# Designing a nanobody against a Maritalea AsnC/Lrp protein

The target is the transcription regulator AsnC/Lrp ligand binding domain-containing protein from Maritalea.

Target sequence: MTCVFVQLRCKPGKTYEVADQIHEREIVSELYSTSGNFDLMMKIYIPEGEDVGMFINDNIVDIEGIERSLTTLTFKTF

Starting nanobody, numbered sequentially along the chain: QVQLQESGGGSVQAGGSLKLSCAASGRDVSTYFLGWFRQAPGQDREFVATISRRGRTLYADSVKGRFTISRDNAKNTGYLQMNSLKPEDTAVYYCAALRKGLYPEDDKYPYWGQGTQVTVSS

All structures and binding effects here come from computer predictions rather than measurements.

## The CDR2 and CDR3 contacts

Could you tell me whether alanine in place of the binder's Lys100 improves affinity?

Prediction: No, affinity drops sharply. Lys100, in CDR3, rests against the target's His23, and with alanine there is no reliable binding pose. A lone methyl group probably cannot reach that far.

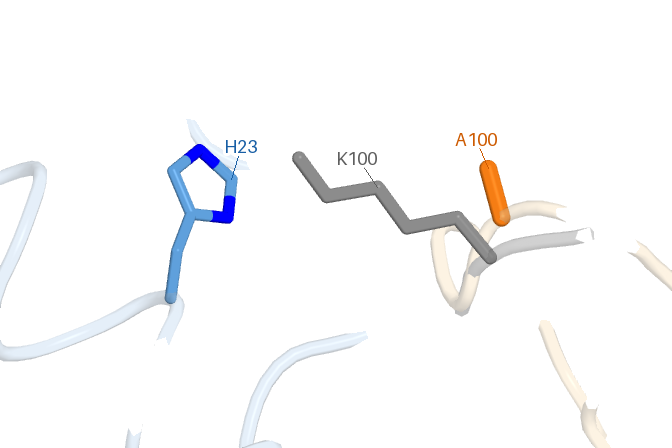
Alanine in place of Lys100 near the target's His23, overlaid on the earlier pose, with the old side chain gray, the new one orange and target residues blue. Each close-up shows one of several predicted models, with close polar atoms joined by dashes; the description keeps to bonds found in a majority of the models.

Would glycine in place of the binder's Arg53 be a gain or a loss for binding?

Prediction: A large loss. This CDR2 arginine holds the target's Glu26 through both a salt bridge and a backbone hydrogen bond. Glycine removes the charge and may loosen the loop, and the complex becomes uncertain.

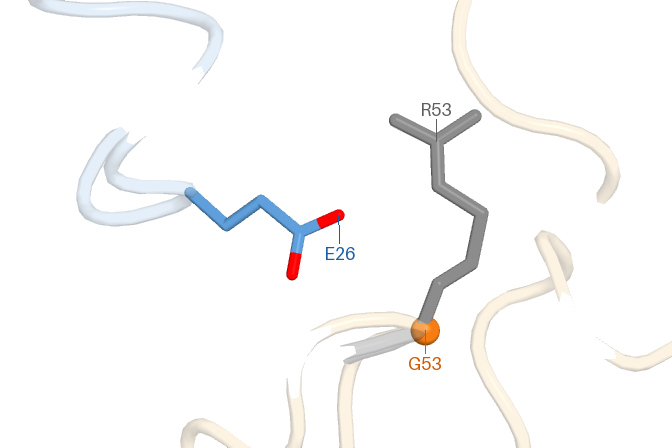
Glycine in place of Arg53, overlaid on the earlier pose beside the target's Glu26.

If valine in place of the binder's Glu105 were the only difference from the running best, would binding stay the same?

Prediction: No, it would fall steeply. From CDR3, Glu105 forms a salt bridge with the target's Lys43 and a hydrogen bond with its Tyr45. Valine's side chain can make neither, which may be why no dependable pose emerges.

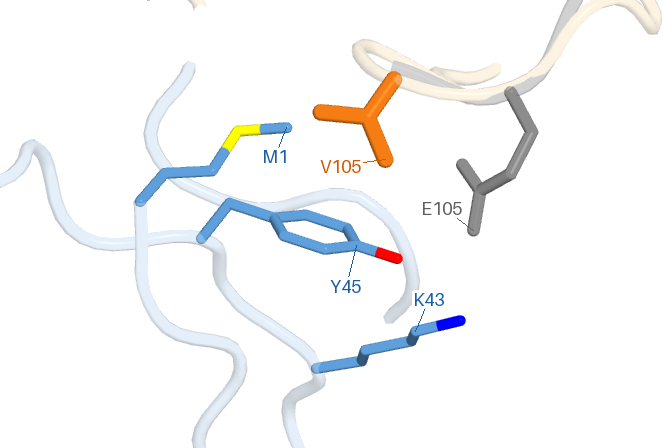
Valine in place of Glu105, overlaid on the earlier pose with the target's Met1, Lys43 and Tyr45.

Real talk: is isoleucine in place of the binder's Leu58 bad news?

Prediction: Yes, binding suffers. Leu58, in CDR2, nestles against the target's Met1 and Tyr45, while the isoleucine design cannot be placed with confidence. Isoleucine is similarly greasy but branches closer to the backbone, so shape seems to matter here.

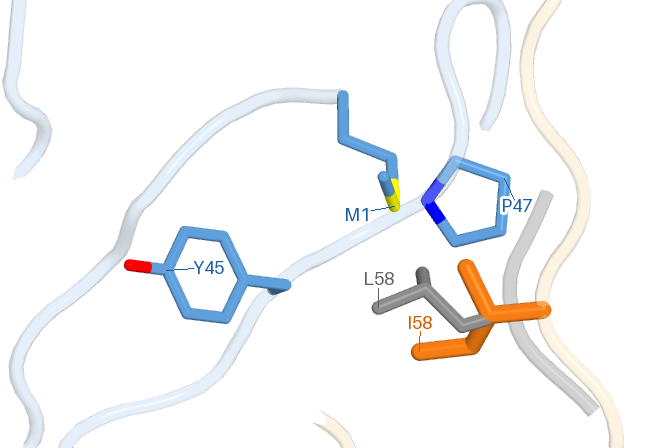
Isoleucine in place of Leu58, with the target's Met1, Tyr45 and Pro47.

Does phenylalanine in place of the binder's Glu105 improve affinity?

Prediction: No, affinity plunges. A ring might in principle stack on the target's Tyr45, but it gives up glutamate's polar bonds to that residue and Lys43. No convincing complex forms.

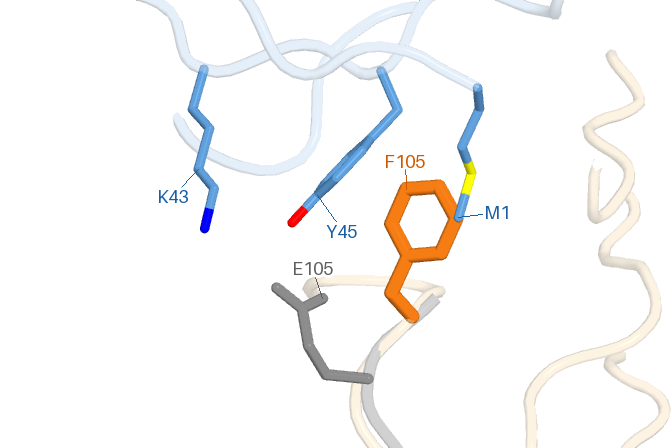
Phenylalanine in place of Glu105, overlaid on the earlier pose with the target's Met1, Lys43 and Tyr45.

Would threonine in place of the binder's Lys100 be a gain or a loss?

Prediction: A heavy loss, leaving the binding mode unresolved. Like alanine, threonine is much shorter than lysine and probably struggles to cover the target's His23.

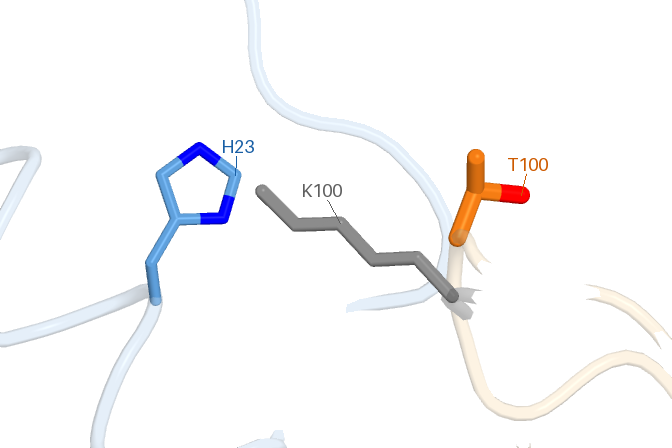
Threonine in place of Lys100, with the target's His23.

With asparagine in place of the binder's Arg53, would binding remain the same?

Prediction: No, it would decrease greatly. Asparagine can donate hydrogen bonds but cannot replace the salt bridge to the target's Glu26, and the pose is again doubtful. Together with glycine, this suggests a need for arginine's charge, reach or both.

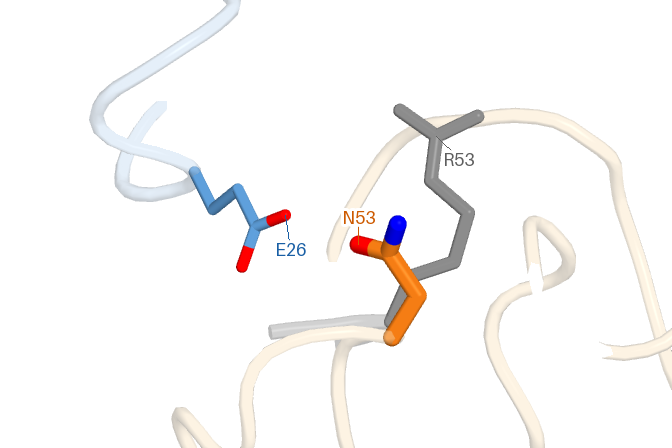
Asparagine in place of Arg53, with the target's Glu26.

Is tyrosine in place of the binder's Glu105 bad news?

Prediction: Yes, binding suffers badly. Tyrosine offers a hydroxyl where glutamate bonds to the target's Lys43 and Tyr45, yet gives no trustworthy pose. All three replacements lack the negative charge, a likely common cause.

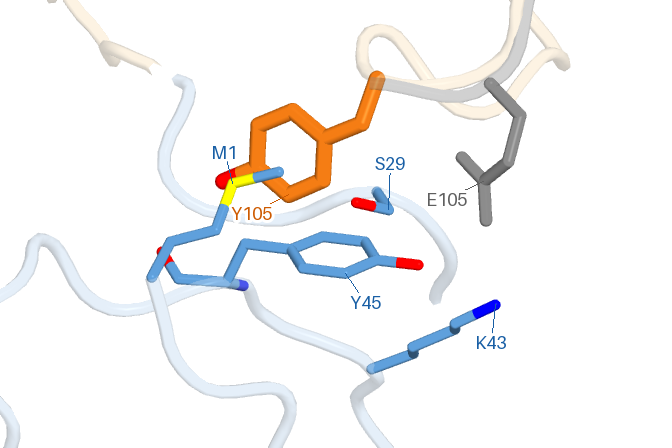
Tyrosine in place of Glu105, overlaid on the earlier pose with the target's Met1, Ser29, Lys43 and Tyr45.

## CDR3 around the target's His23 and Val28, and a CDR1 site

Can you tell me whether tyrosine in place of the binder's Lys100 improves affinity?

Prediction: Yes, affinity improves. Lysine only leans on the target's His23. Tyrosine keeps that contact, adds a hydrogen bond to the His23 backbone and also lies against the target's Val28. A broad ring with a polar tip seems to suit this mix of greasy surface and exposed backbone. Elsewhere, the binder's Glu105 gains packing against the target's Tyr45. This design becomes the running best.

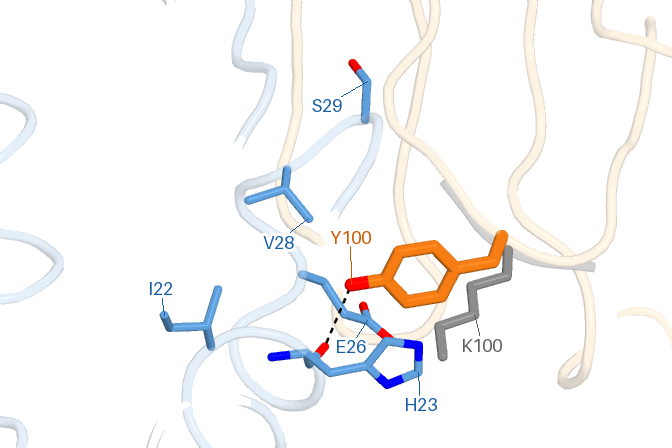
Tyrosine in place of Lys100, with the target's Ile22, His23, Glu26, Val28 and Ser29.

Would serine in place of the binder's Gly101 be a gain or a loss?

Prediction: A major loss. This CDR3 glycine only grazes the target's Val28 and Ser29, yet the serine design has no clear pose. Those faint contacts do not explain it; the loop may need glycine's small size or its freedom to bend.

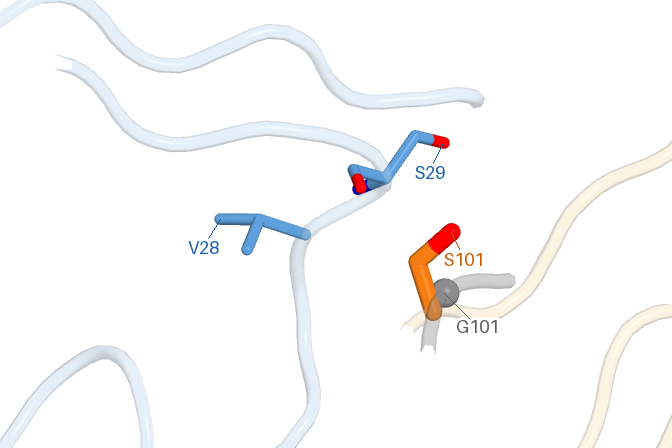
Serine in place of Gly101, overlaid on the earlier pose with the target's Val28 and Ser29.

If lysine in place of the binder's Thr31 were the only change, would binding remain the same?

Prediction: Yes, it would stay about the same. Neither side chain makes lasting contact with the target from this CDR1 position, so the new charge apparently finds no partner. The running best keeps threonine.

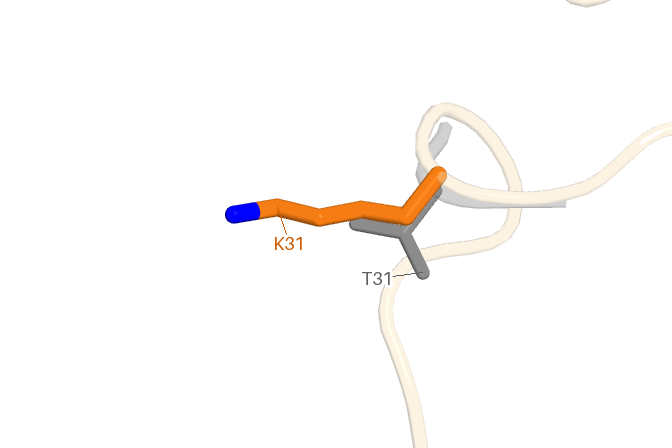
Lysine in place of Thr31, with no target residue close enough to draw.

Frankly, is arginine in place of the binder's Tyr100 bad news?

Prediction: Yes, binding weakens. Arginine still lies against the target's His23, but loses both the hydrogen bond to its backbone and the contact with Val28. The binder's Tyr103 also loses a hydrogen bond to the target's Glu30. Length alone appears not to replace tyrosine's ring and hydroxyl.

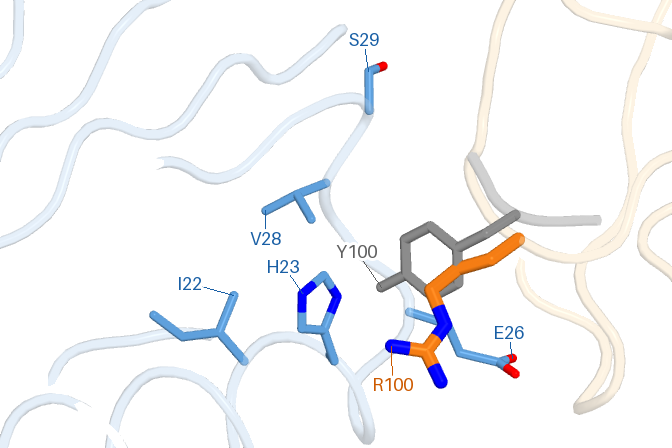
Arginine in place of Tyr100, with the target's Ile22, His23, Glu26, Val28 and Ser29.

## CDR3 along the target's strands, and CDR2 near its Met1

Now that the binder carries Tyr100, does tyrosine in place of its Glu105 improve affinity?

Prediction: No, affinity drops a long way. Here Glu105 pairs with the target's Lys43 and both bonds to and presses on Tyr45. Its replacement again leaves the complex poorly defined, so Tyr100 does not seem to make up for the missing acid.

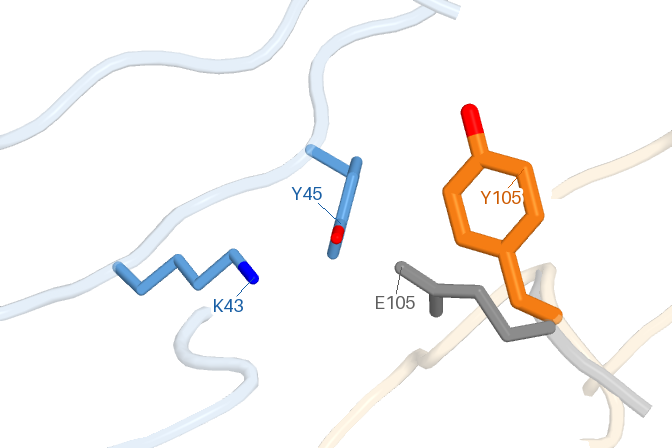
Tyrosine in place of Glu105, with the target's Lys43 and Tyr45.

Would leucine in place of the binder's Gly101 be a gain or a loss?

Prediction: A big loss. Glycine skims the target's Val28 and Ser29, and although leucine looks like a natural partner for valine, no credible pose results. As with serine, a side chain may crowd the site or distort the loop.

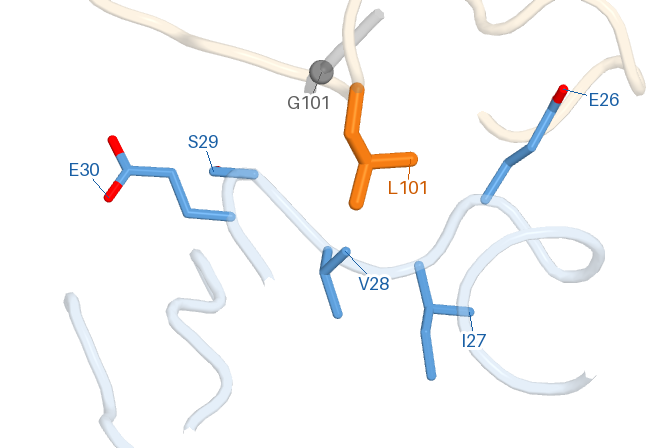
Leucine in place of Gly101, overlaid on the earlier pose with the target's stretch from Glu26 to Glu30.

If isoleucine in place of the binder's Tyr59 were the only difference, would binding stay the same?

Prediction: No, it would increase. Both side chains merely brush the target's Met1 from CDR2, and the binder's Phe47 and Pro104 actually lose their packing against Met1. The contacts do not account for the gain. Ile59 joins Tyr100 in the running best.

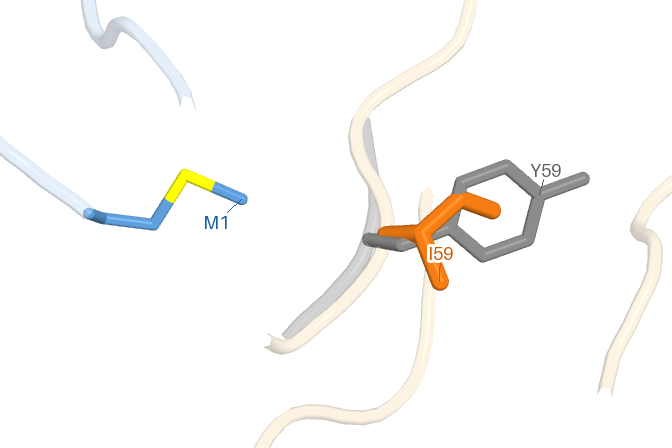
Isoleucine in place of Tyr59, with the target's Met1.

With Ile59 present, is leucine in place of the binder's Gly101 bad news?

Prediction: Yes, binding suffers severely. Glycine's light touch on the target's Val28 and Ser29 again gives way to an uncertain pose, consistent with a constraint local to CDR3.

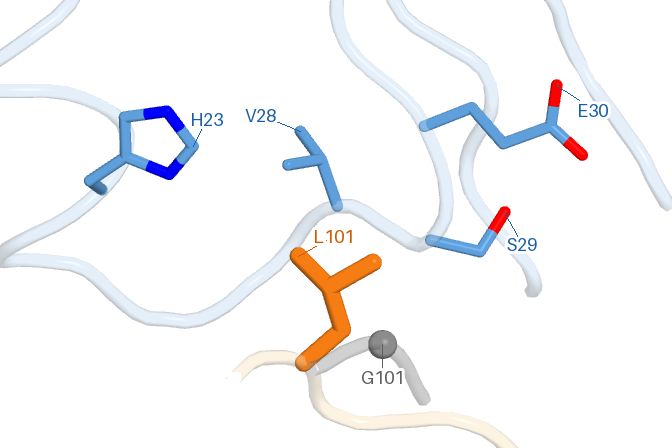
Leucine in place of Gly101, with the target's His23, Val28, Ser29 and Glu30.

Could you tell me whether aspartate in place of the binder's Tyr103 improves affinity?

Prediction: Yes, affinity improves greatly. Tyr103, in CDR3, lies across the target's Ser29 and Glu30, hydrogen bonding to Glu30 and to the Ser29 backbone. Aspartate instead bonds to the Ser29 side chain and sits against Ser29 and Tyr45, although its charge is now close to the like charge of Glu30.

The surroundings shift too. The binder's Lys108 gains a salt bridge to Glu30, and its Pro104 regains contact with the target's Met1. Meanwhile, the binder's Asp61 loses hydrogen bonds to the backbone of the target's Met1 and Glu48, and the binder's Leu102 loses one to Ser29. Removing the ring may give Lys108 access to Glu30, offsetting the repulsion. The running best takes on Asp103.

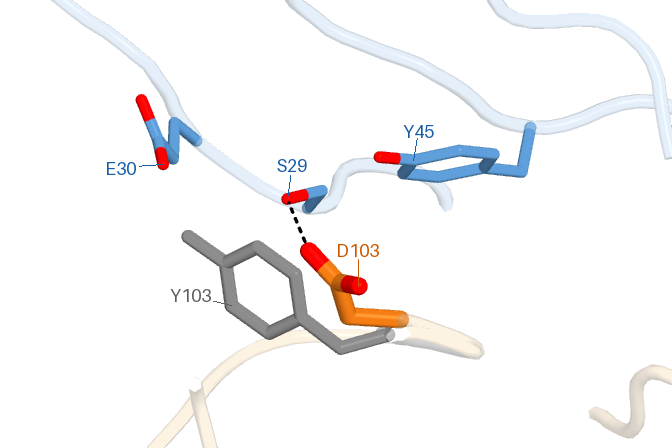
Aspartate in place of Tyr103, with the target's Ser29, Glu30 and Tyr45.

Would restoring lysine in place of the binder's Tyr100 be a gain or a loss?

Prediction: A large loss. By now Tyr100 bonds to the target's His23 backbone and covers His23, Glu26 and Val28. Lysine yields no well-defined complex, even though the starting nanobody has one, so the revised interface may depend more heavily on the ring.

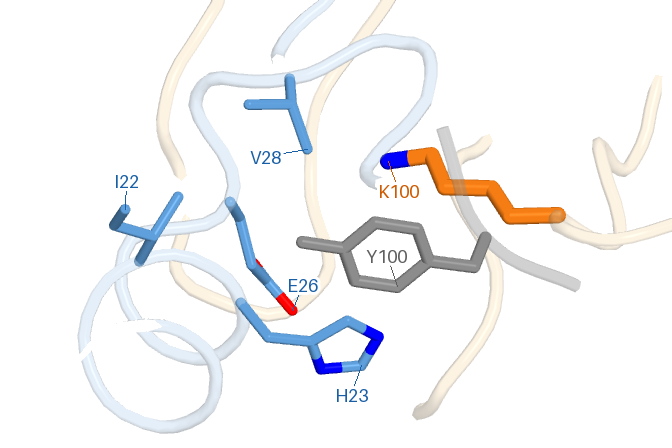
Lysine in place of Tyr100, overlaid on the earlier pose with the target's Ile22, His23, Glu26 and Val28.

## The whole interface

The best design overall carries three mutations: isoleucine in place of Tyr59, tyrosine in place of Lys100 and aspartate in place of Tyr103. It is predicted to bind far better than the start, with a confidently modelled interface.

Final sequence: QVQLQESGGGSVQAGGSLKLSCAASGRDVSTYFLGWFRQAPGQDREFVATISRRGRTLIADSVKGRFTISRDNAKNTGYLQMNSLKPEDTAVYYCAALRYGLDPEDDKYPYWGQGTQVTVSS

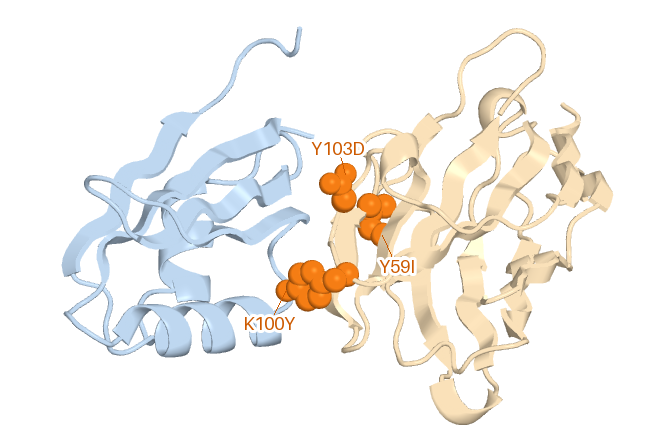
The final complex, with the target pale blue, the binder pale orange and the side chains that differ from the start as orange spheres.

The predictions favor a binder that surrounds the target's Glu26, here with Phe33, Ser52, Arg53 and Arg54, and keeps Arg53 for the salt bridge. The binder's Arg56 extends this grip to the target's Arg25, Ile27 and Asn59. Against the target's Met1, Tyr45 and Pro47, leucine is preferred to isoleucine at binder position 58. Isoleucine is favored next door at 59, for unclear reasons.

In CDR3, the predictions favor tyrosine at 100 to cover the target's His23 and Val28, glycine at 101, and a compact aspartate at 103 to bond with the target's Ser29 while the binder's Lys108 pairs with its Glu30. The binder's Leu102 and Pro104 add nonpolar packing. Glu105 is worth keeping, though its bonds to the target's Lys43 and Tyr45 no longer appear in the final model and it is untested in that setting.

The changes to avoid, on these predictions, are short or positively charged side chains at binder position 100, loss of the arginine at 53, an added side chain at 101, and greasy or aromatic replacements at 105.